Interviewer: What is the target, and where is its site?

Designer: It is elongation factor P from Paracoccaceae, possibly just one domain of it. A nanobody is modelled against a mostly helical surface where charged side chains mix with a small nonpolar patch. Any effect on binding described here, like every structure, is computed rather than measured.

Interviewer: The target sequence is: MFRDTDGIAFDNEQGDRARRLFAAVVMAVMEDAVKEEKKTGRGASDLASWARSRDGRTVLSCAGIEPNERSISGMISYVRSGGRQGMSDGREELPEAA

The starting nanobody is: QVQLQESGGGLVQPGGSLRLSCAASGSVSSDGSMGWYRQTPGNQRELVATITSGGGTNYADSLKGRFTISRENAENTVYLQMNSLKPEDTAIYYCKYDEDDRNYDIEIYWGQGTQVTVSS

Folding the sequences together gives this model.
Amino acid sequence: MFRDTDGIAFDNEQGDRARRLFAAVVMAVMEDAVKEEKKTGRGASDLASWARSRDGRTVLSCAGIEPNERSISGMISYVRSGGRQGMSDGREELPEAA
Amino acid sequence: QVQLQESGGGLVQPGGSLRLSCAASGSVSSDGSMGWYRQTPGNQRELVATITSGGGTNYADSLKGRFTISRENAENTVYLQMNSLKPEDTAIYYCKYDEDDRNYDIEIYWGQGTQVTVSS
């Protein structure tokens, strides 16, 4: 028995568009946390609380991100590093959105 | 609970150096992040530098190259070496410790602050 999508039918195009929209929400949340970390030092804490909440887990799942501690730890590390500001000229990506 | 003990602040002439220290004790975890923020009267607190247990650092852009953060994990102590100090570096410097317990929200602790004054 398929557990994740048994009760809901979406075509691939609509499903892909929805995931991209939620991925954009996750990106916005993470960039806001980076700014908040620089201002108040609470950015990582607020992100962690949200990502572990029922609503945050749902948004992450819709974006194609498993809402597990590995993913959340990666998001926290991104915020603690100042986002992409701590990267070299190499290409470093946010935690997987899709 | 976590207690933070700051030291190393004081009065220094422009161009001088200071080294701040902050030791965390109590229910500390090896996975915590430590760092320094500063605040002047009438302004918001701002990032100076943070360092993770793995050594990853985050500096305010304007301070890069003059300030260096380092960490002694065995003693849960963070240091801030401040070189080439300028009058605009005058502020209260606050130690921050934040801890991520996988089953709980991040707990944030602040020191009481140490005054750094850069004056001719």

Numbering is sequential along each chain, with no antibody scheme. How do the two meet?

Designer: In the binder's CDR3, K96, D98 and D100 form salt bridges with target E37, R80 and R52 respectively, while I106 covers the nonpolar patch. CDR1 and CDR2 gather around target R80, and framework residues Y37 and L47 hydrogen-bond to the target's backbone. Each step is made from, and compared with, the best design so far, which we call the reference.

Interviewer: The first step is I108H, in CDR3. What does that do?

Designer: The isoleucine rests against target R42 and S45. Histidine is predicted to weaken binding greatly, so I108 stays. The variant has no reliable placement on the target; perhaps a polar ring fits poorly where an aliphatic group lies along the arginine.

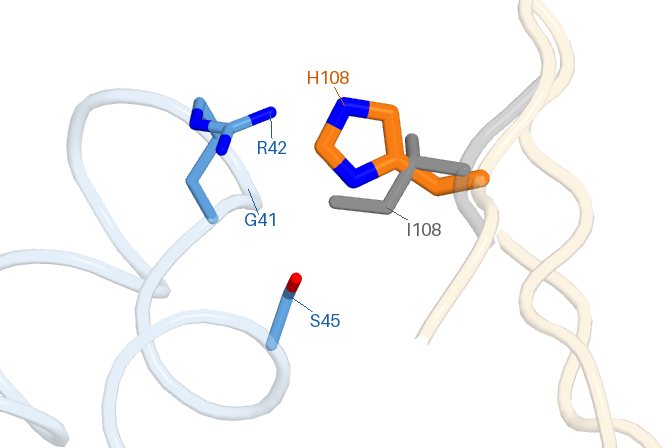
I108H overlaid on the earlier pose, with the old side chain gray, the new one orange, and target G41, R42 and S45 blue. Each close-up shows one of several predicted models, with close polar atoms joined by dashes; the text follows the consensus of the predictions, so the two can differ.

Interviewer: What about I108L, together with D101N?

Designer: Besides that same isoleucine, this changes a CDR3 aspartate that only grazes target R52. The pair is about level by the score and is not kept. Leucine retains the contact with R42 but not S45, suggesting that another aliphatic side chain can serve here.

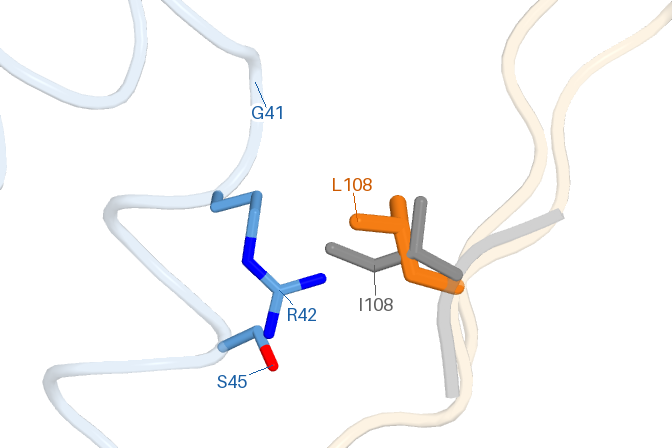
I108L beside target G41, R42 and S45.

Interviewer: How does G32N fare, in CDR1?

Designer: The glycine has no lasting contact with the target. The substitution is superior by the score and becomes the reference. Asparagine itself only brushes target R80, but its binder neighbour D31 gains a salt bridge to that arginine. The benefit may be indirect, through the shape of the loop.

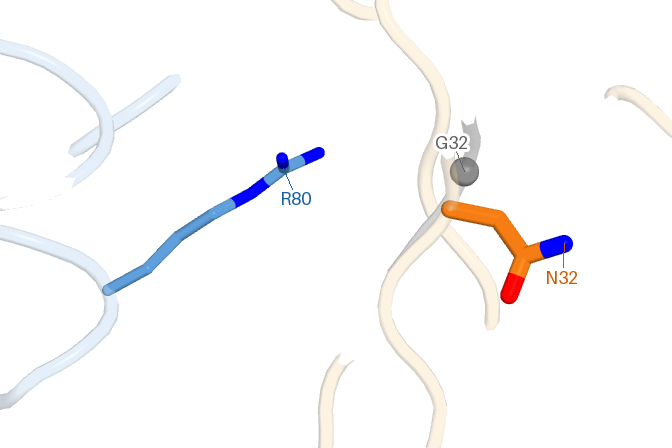
G32N shown with target R80.

Interviewer: Back in CDR3, what happens with D98W?

Designer: D98 pairs with target R80 while sitting near the like charge of target E37. Tryptophan is far inferior by the score and is dropped. No dependable complex emerges. Losing the salt bridge and adding bulk probably outweigh any relief from repulsion.

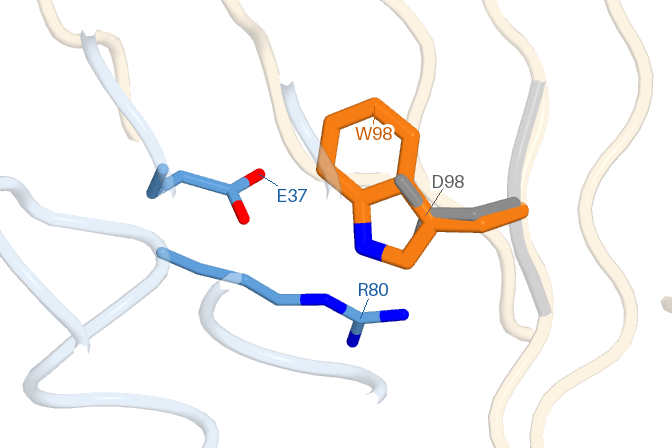
D98W overlaid on the earlier pose, with target E37 and R80.

Interviewer: And Y104W, in the same loop?

Designer: Y104 hydrogen-bonds to target R52 through its backbone. Predicted binding is essentially unchanged, so tyrosine stays. Tryptophan keeps that bond and lies against target R52, N68, E69 and I72. The salt bridges also rearrange: binder D100 switches from R52 to R80, D105 picks up R52, and D31 loses R80. The gains and losses may cancel.

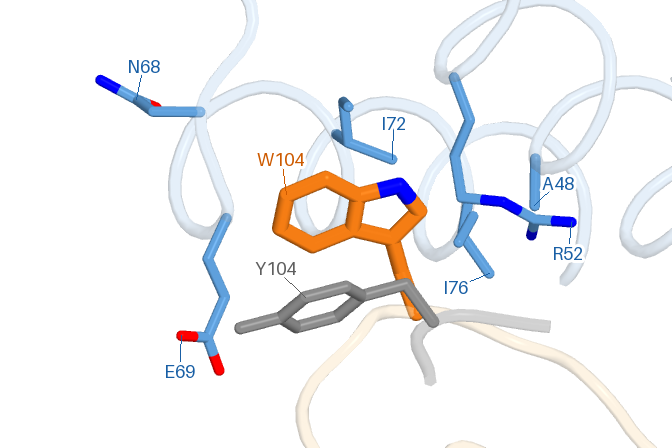
Y104W among target A48, R52, N68, E69, I72 and I76.

Interviewer: The next step combines N58T and I108Y.

Designer: N58, in CDR2, touches target S81, and I108 still meets R42 and S45. Together the substitutions are predicted to weaken binding sharply, and both are discarded. There is no trustworthy pose to inspect. A ring at 108 is suspect after the histidine result, but threonine could contribute too.

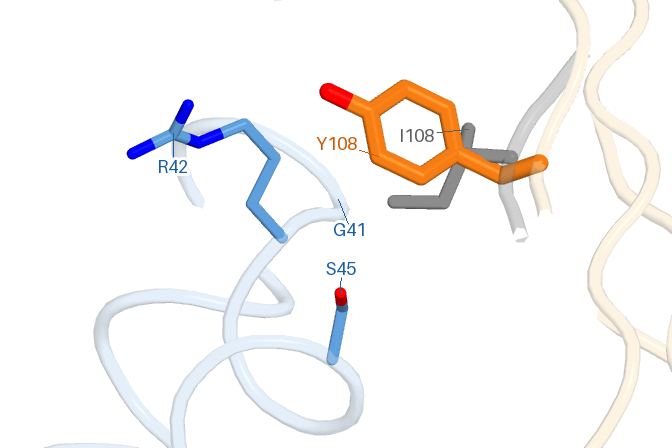
I108Y overlaid on the earlier pose, near target G41, R42 and S45.

Interviewer: What does I106G do?

Designer: This CDR3 isoleucine nestles among target A44, S45, A48 and I76, with a backbone hydrogen bond to S45. By the score, glycine is far inferior, and the reference stands. The binder no longer finds a convincing position, likely because glycine leaves the nonpolar patch uncovered and loosens the loop.

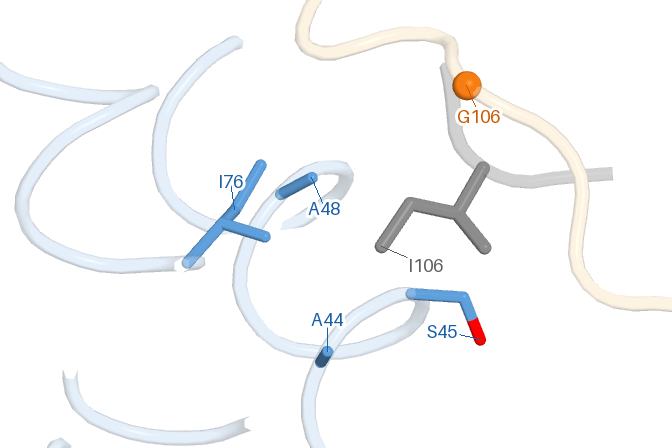
I106G beside target A44, S45, A48 and I76.

Interviewer: How about D98N with Y104M?

Designer: The aspartate bridges to target R80, and the tyrosine's backbone bonds to target R52. This step is predicted to weaken binding severely and is set aside. Its geometry is uncertain. Asparagine keeps roughly the size of aspartate without the charge, which hints that the charge matters, although methionine's effect cannot be separated.

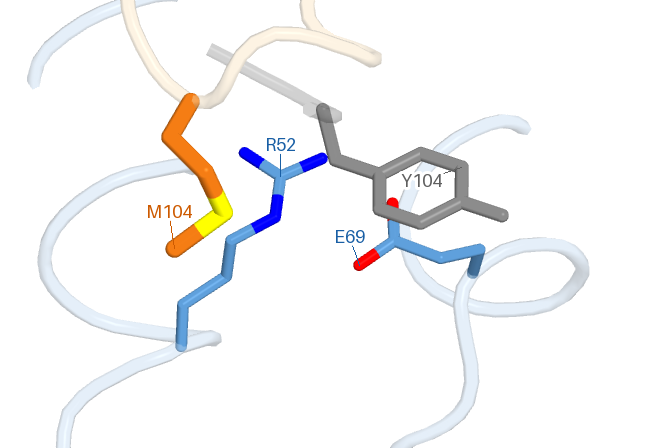
Y104M shown with target R52 and E69.

Interviewer: And D98Y with Y104Q, at those same positions?

Designer: The same links to target R80 and R52 are involved. This pair is also far inferior by the score, so neither is adopted. Again there is no credible pose. All three variants lacking D98 fare badly, consistent with a need for its salt bridge.

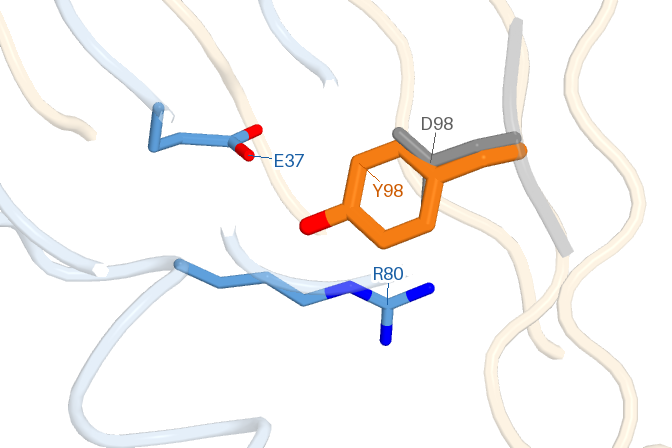
D98Y overlaid on the earlier pose, with target E37 and R80.

Interviewer: What comes of N58D plus I106L?

Designer: N58 lies against target S81, and I106 against A44, S45, A48 and I76. Binding is predicted to weaken greatly, leaving the reference unchanged. No clear arrangement emerges. Leucine's different branching may misfit the patch, or a new charge at 58 may be unwelcome; this step cannot distinguish them.

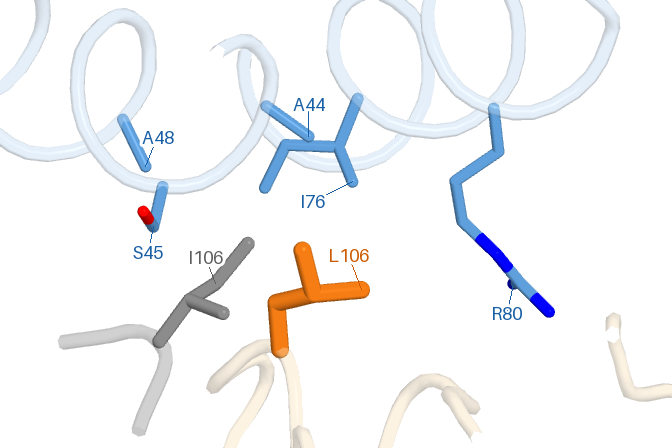
I106L among target A44, S45, A48, I76 and R80.

Interviewer: Now two in CDR2, T50S and T57W.

Designer: Both threonines make only glancing contact, T50 with target R80 and T57 with target S81. The pair is predicted to strengthen binding, and both enter the reference. The pose shifts, and W57 lies against target R84 and forms a backbone hydrogen bond to it, while S50 still just skims R80. A broad indole suits an arginine's flat end, so tryptophan is a plausible contributor, but neither substitution is tested alone.

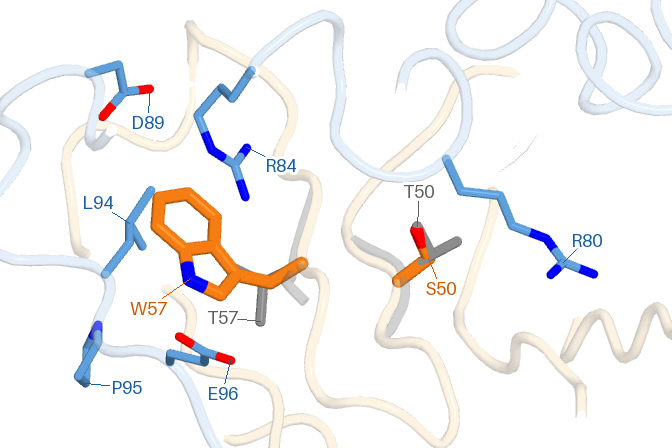
T57W and T50S, with the old binder overlaid on the new pose, near target R80, R84, D89, L94, P95 and E96.

Interviewer: What follows from D31W and D100Q?

Designer: D31 in CDR1 pairs with target R80. D100 in CDR3 pairs with target R52, close to the like charge of E69. The variant is neither superior nor inferior by the score, and is not carried forward. In a shifted pose, W31 has no steady partner, while Q100 hydrogen-bonds to target S73 and touches I76. Binder D105 takes up R52, Y104 reaches E69 and I72, and I106 loses A48. The new contacts seem to make up for the old.

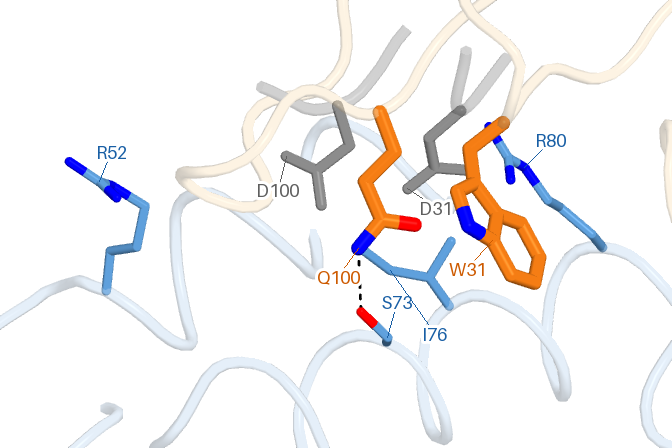
D100Q and D31W with target R52, S73, I76 and R80.

Interviewer: And W57G together with K96Q?

Designer: W57 engages target R84. K96, at the base of CDR3, forms a salt bridge with target E37 and lies against G41, hydrogen-bonding to its backbone. The result is far inferior by the score and is rejected. The binder cannot be placed with confidence. Losing either the indole or the positive charge could be responsible.

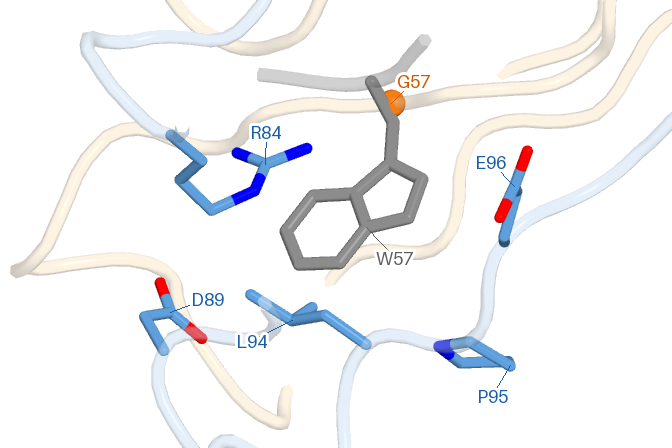
W57G overlaid on the earlier pose, near target R84, D89, L94, P95 and E96.

Interviewer: What about D101N with E107D?

Designer: Neither CDR3 residue has a persistent target contact in the reference. The pair is superior by the score, and both are kept. The new residues have no steady contacts either, although binder W57 now also touches target E93. The contacts do not really explain the gain. D101N appears earlier in a neutral pair, but on a different background, so E107D cannot take sole credit.

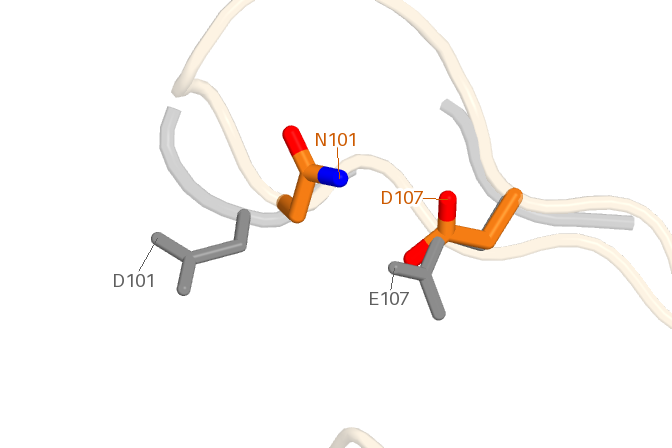
D101N and E107D, with no target residue close enough to draw.

Interviewer: How does K96N do on its own?

Designer: The lysine still holds target E37 and the backbone of G41. Asparagine is predicted to weaken binding drastically, so K96 remains. No reliable pose results. A short, neutral side chain presumably can neither reach as far nor pair with the glutamate, and it may leave the repulsion between E37 and binder D98 unbalanced.

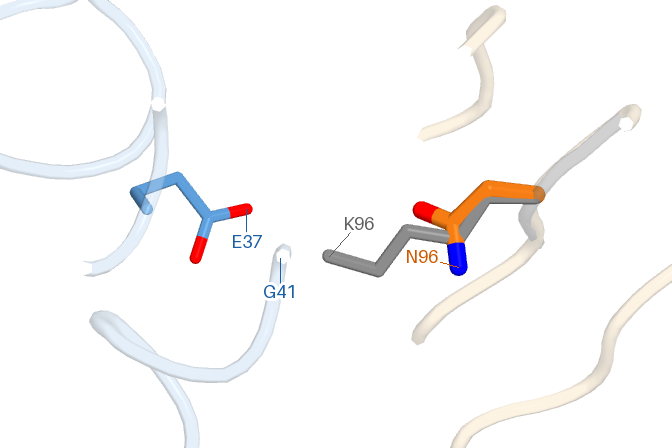
K96N overlaid on the earlier pose, beside target E37 and G41.

Interviewer: Next, W57P with I108D.

Designer: W57 contacts target R84 and E93, and I108 now rests on R42 alone. By the score this variant is far inferior, and it goes no further. Its placement is unresolved. Proline could disrupt the backbone hydrogen bond, while aspartate removes a nonpolar contact, and either might account for the loss.

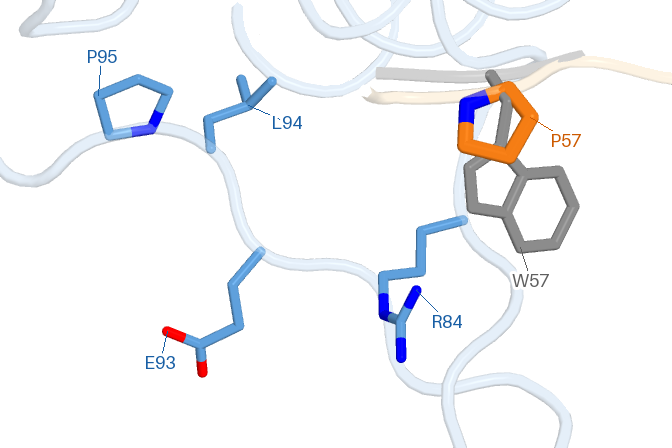
W57P near target R84, E93, L94 and P95.

Interviewer: What does Y59W change?

Designer: This CDR2 tyrosine only brushes target K38. Predicted binding stays about the same, and so the reference keeps Y59. Tryptophan lightly touches target K38, E93 and L94, and binder W57 adds a contact with target G90. These are probably too peripheral to matter.

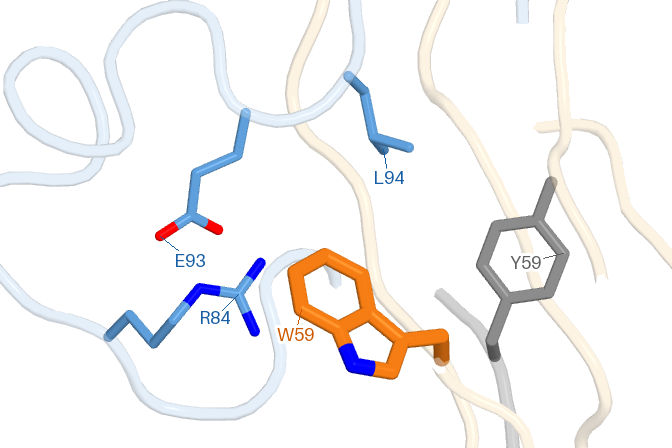
Y59W shown with target R84, E93 and L94.

Interviewer: And Y104F with I108D?

Designer: Y104 now lies against target S49 while keeping its backbone bond to R52, and I108 touches R42. The pair is predicted to weaken binding greatly and is not retained. It yields no dependable complex. Since phenylalanine removes only a hydroxyl, and both variants carrying I108D fare badly, suspicion falls on the aspartate, though it is never isolated. A nearby arginine does not guarantee that an acid will help.

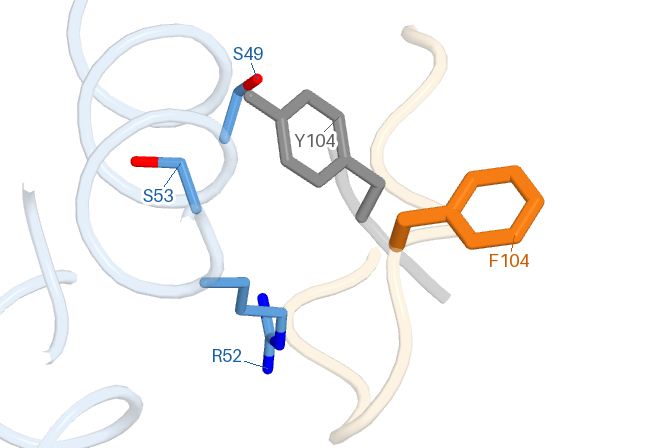
Y104F beside target S49, R52 and S53.

Interviewer: Which design is best overall?

Designer: The one carrying G32N, T50S, T57W, D101N and E107D. It is far superior to the start by the score, and its interface is predicted with confidence. Its sequence is: QVQLQESGGGLVQPGGSLRLSCAASGSVSSDNSMGWYRQTPGNQRELVASITSGGGWNYADSLKGRFTISRENAENTVYLQMNSLKPEDTAIYYCKYDEDNRNYDIDIYWGQGTQVTVSS

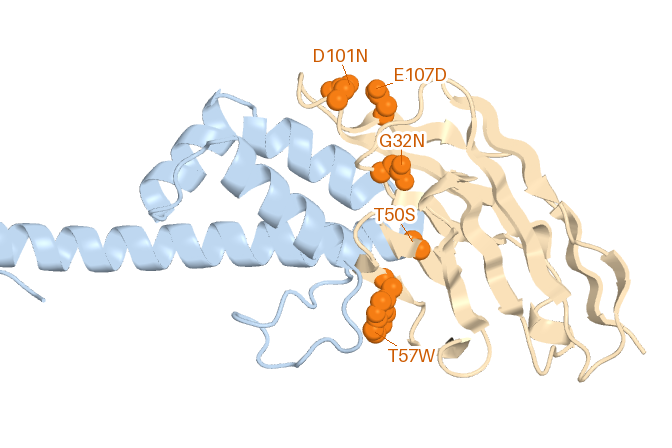
The whole final complex, with the target pale blue, the binder pale orange, and side chains that differ from the start as orange spheres.

Interviewer: So what does this target want from a binder?

Designer: The predictions favor a CDR3 that combines charge pairing with close nonpolar packing. That means lysine at 96 for target E37 and G41, aspartate at 98 for target R80, isoleucine at 106 for the patch around target A44, A48 and I76, and an aliphatic residue at 108 against target R42. Framework Y37, L47 and D61 support these through contacts with target E37 and K38, though no step tests them.

The predicted gains come around that core: asparagine at 32, tryptophan at 57 facing target R84 and E93 together with serine at 50, and the pair N101 and D107. The acids at 31 and 100 appear replaceable, and tryptophan at 59 or 104 adds contact without a clear benefit. The predictions argue against removing the charges at 96 and 98, stripping the side chain from 106, or putting a ring or an acid at 108. They also suggest caution with leucine at 106 and with changes to W57 or N58, although that evidence comes only from paired substitutions.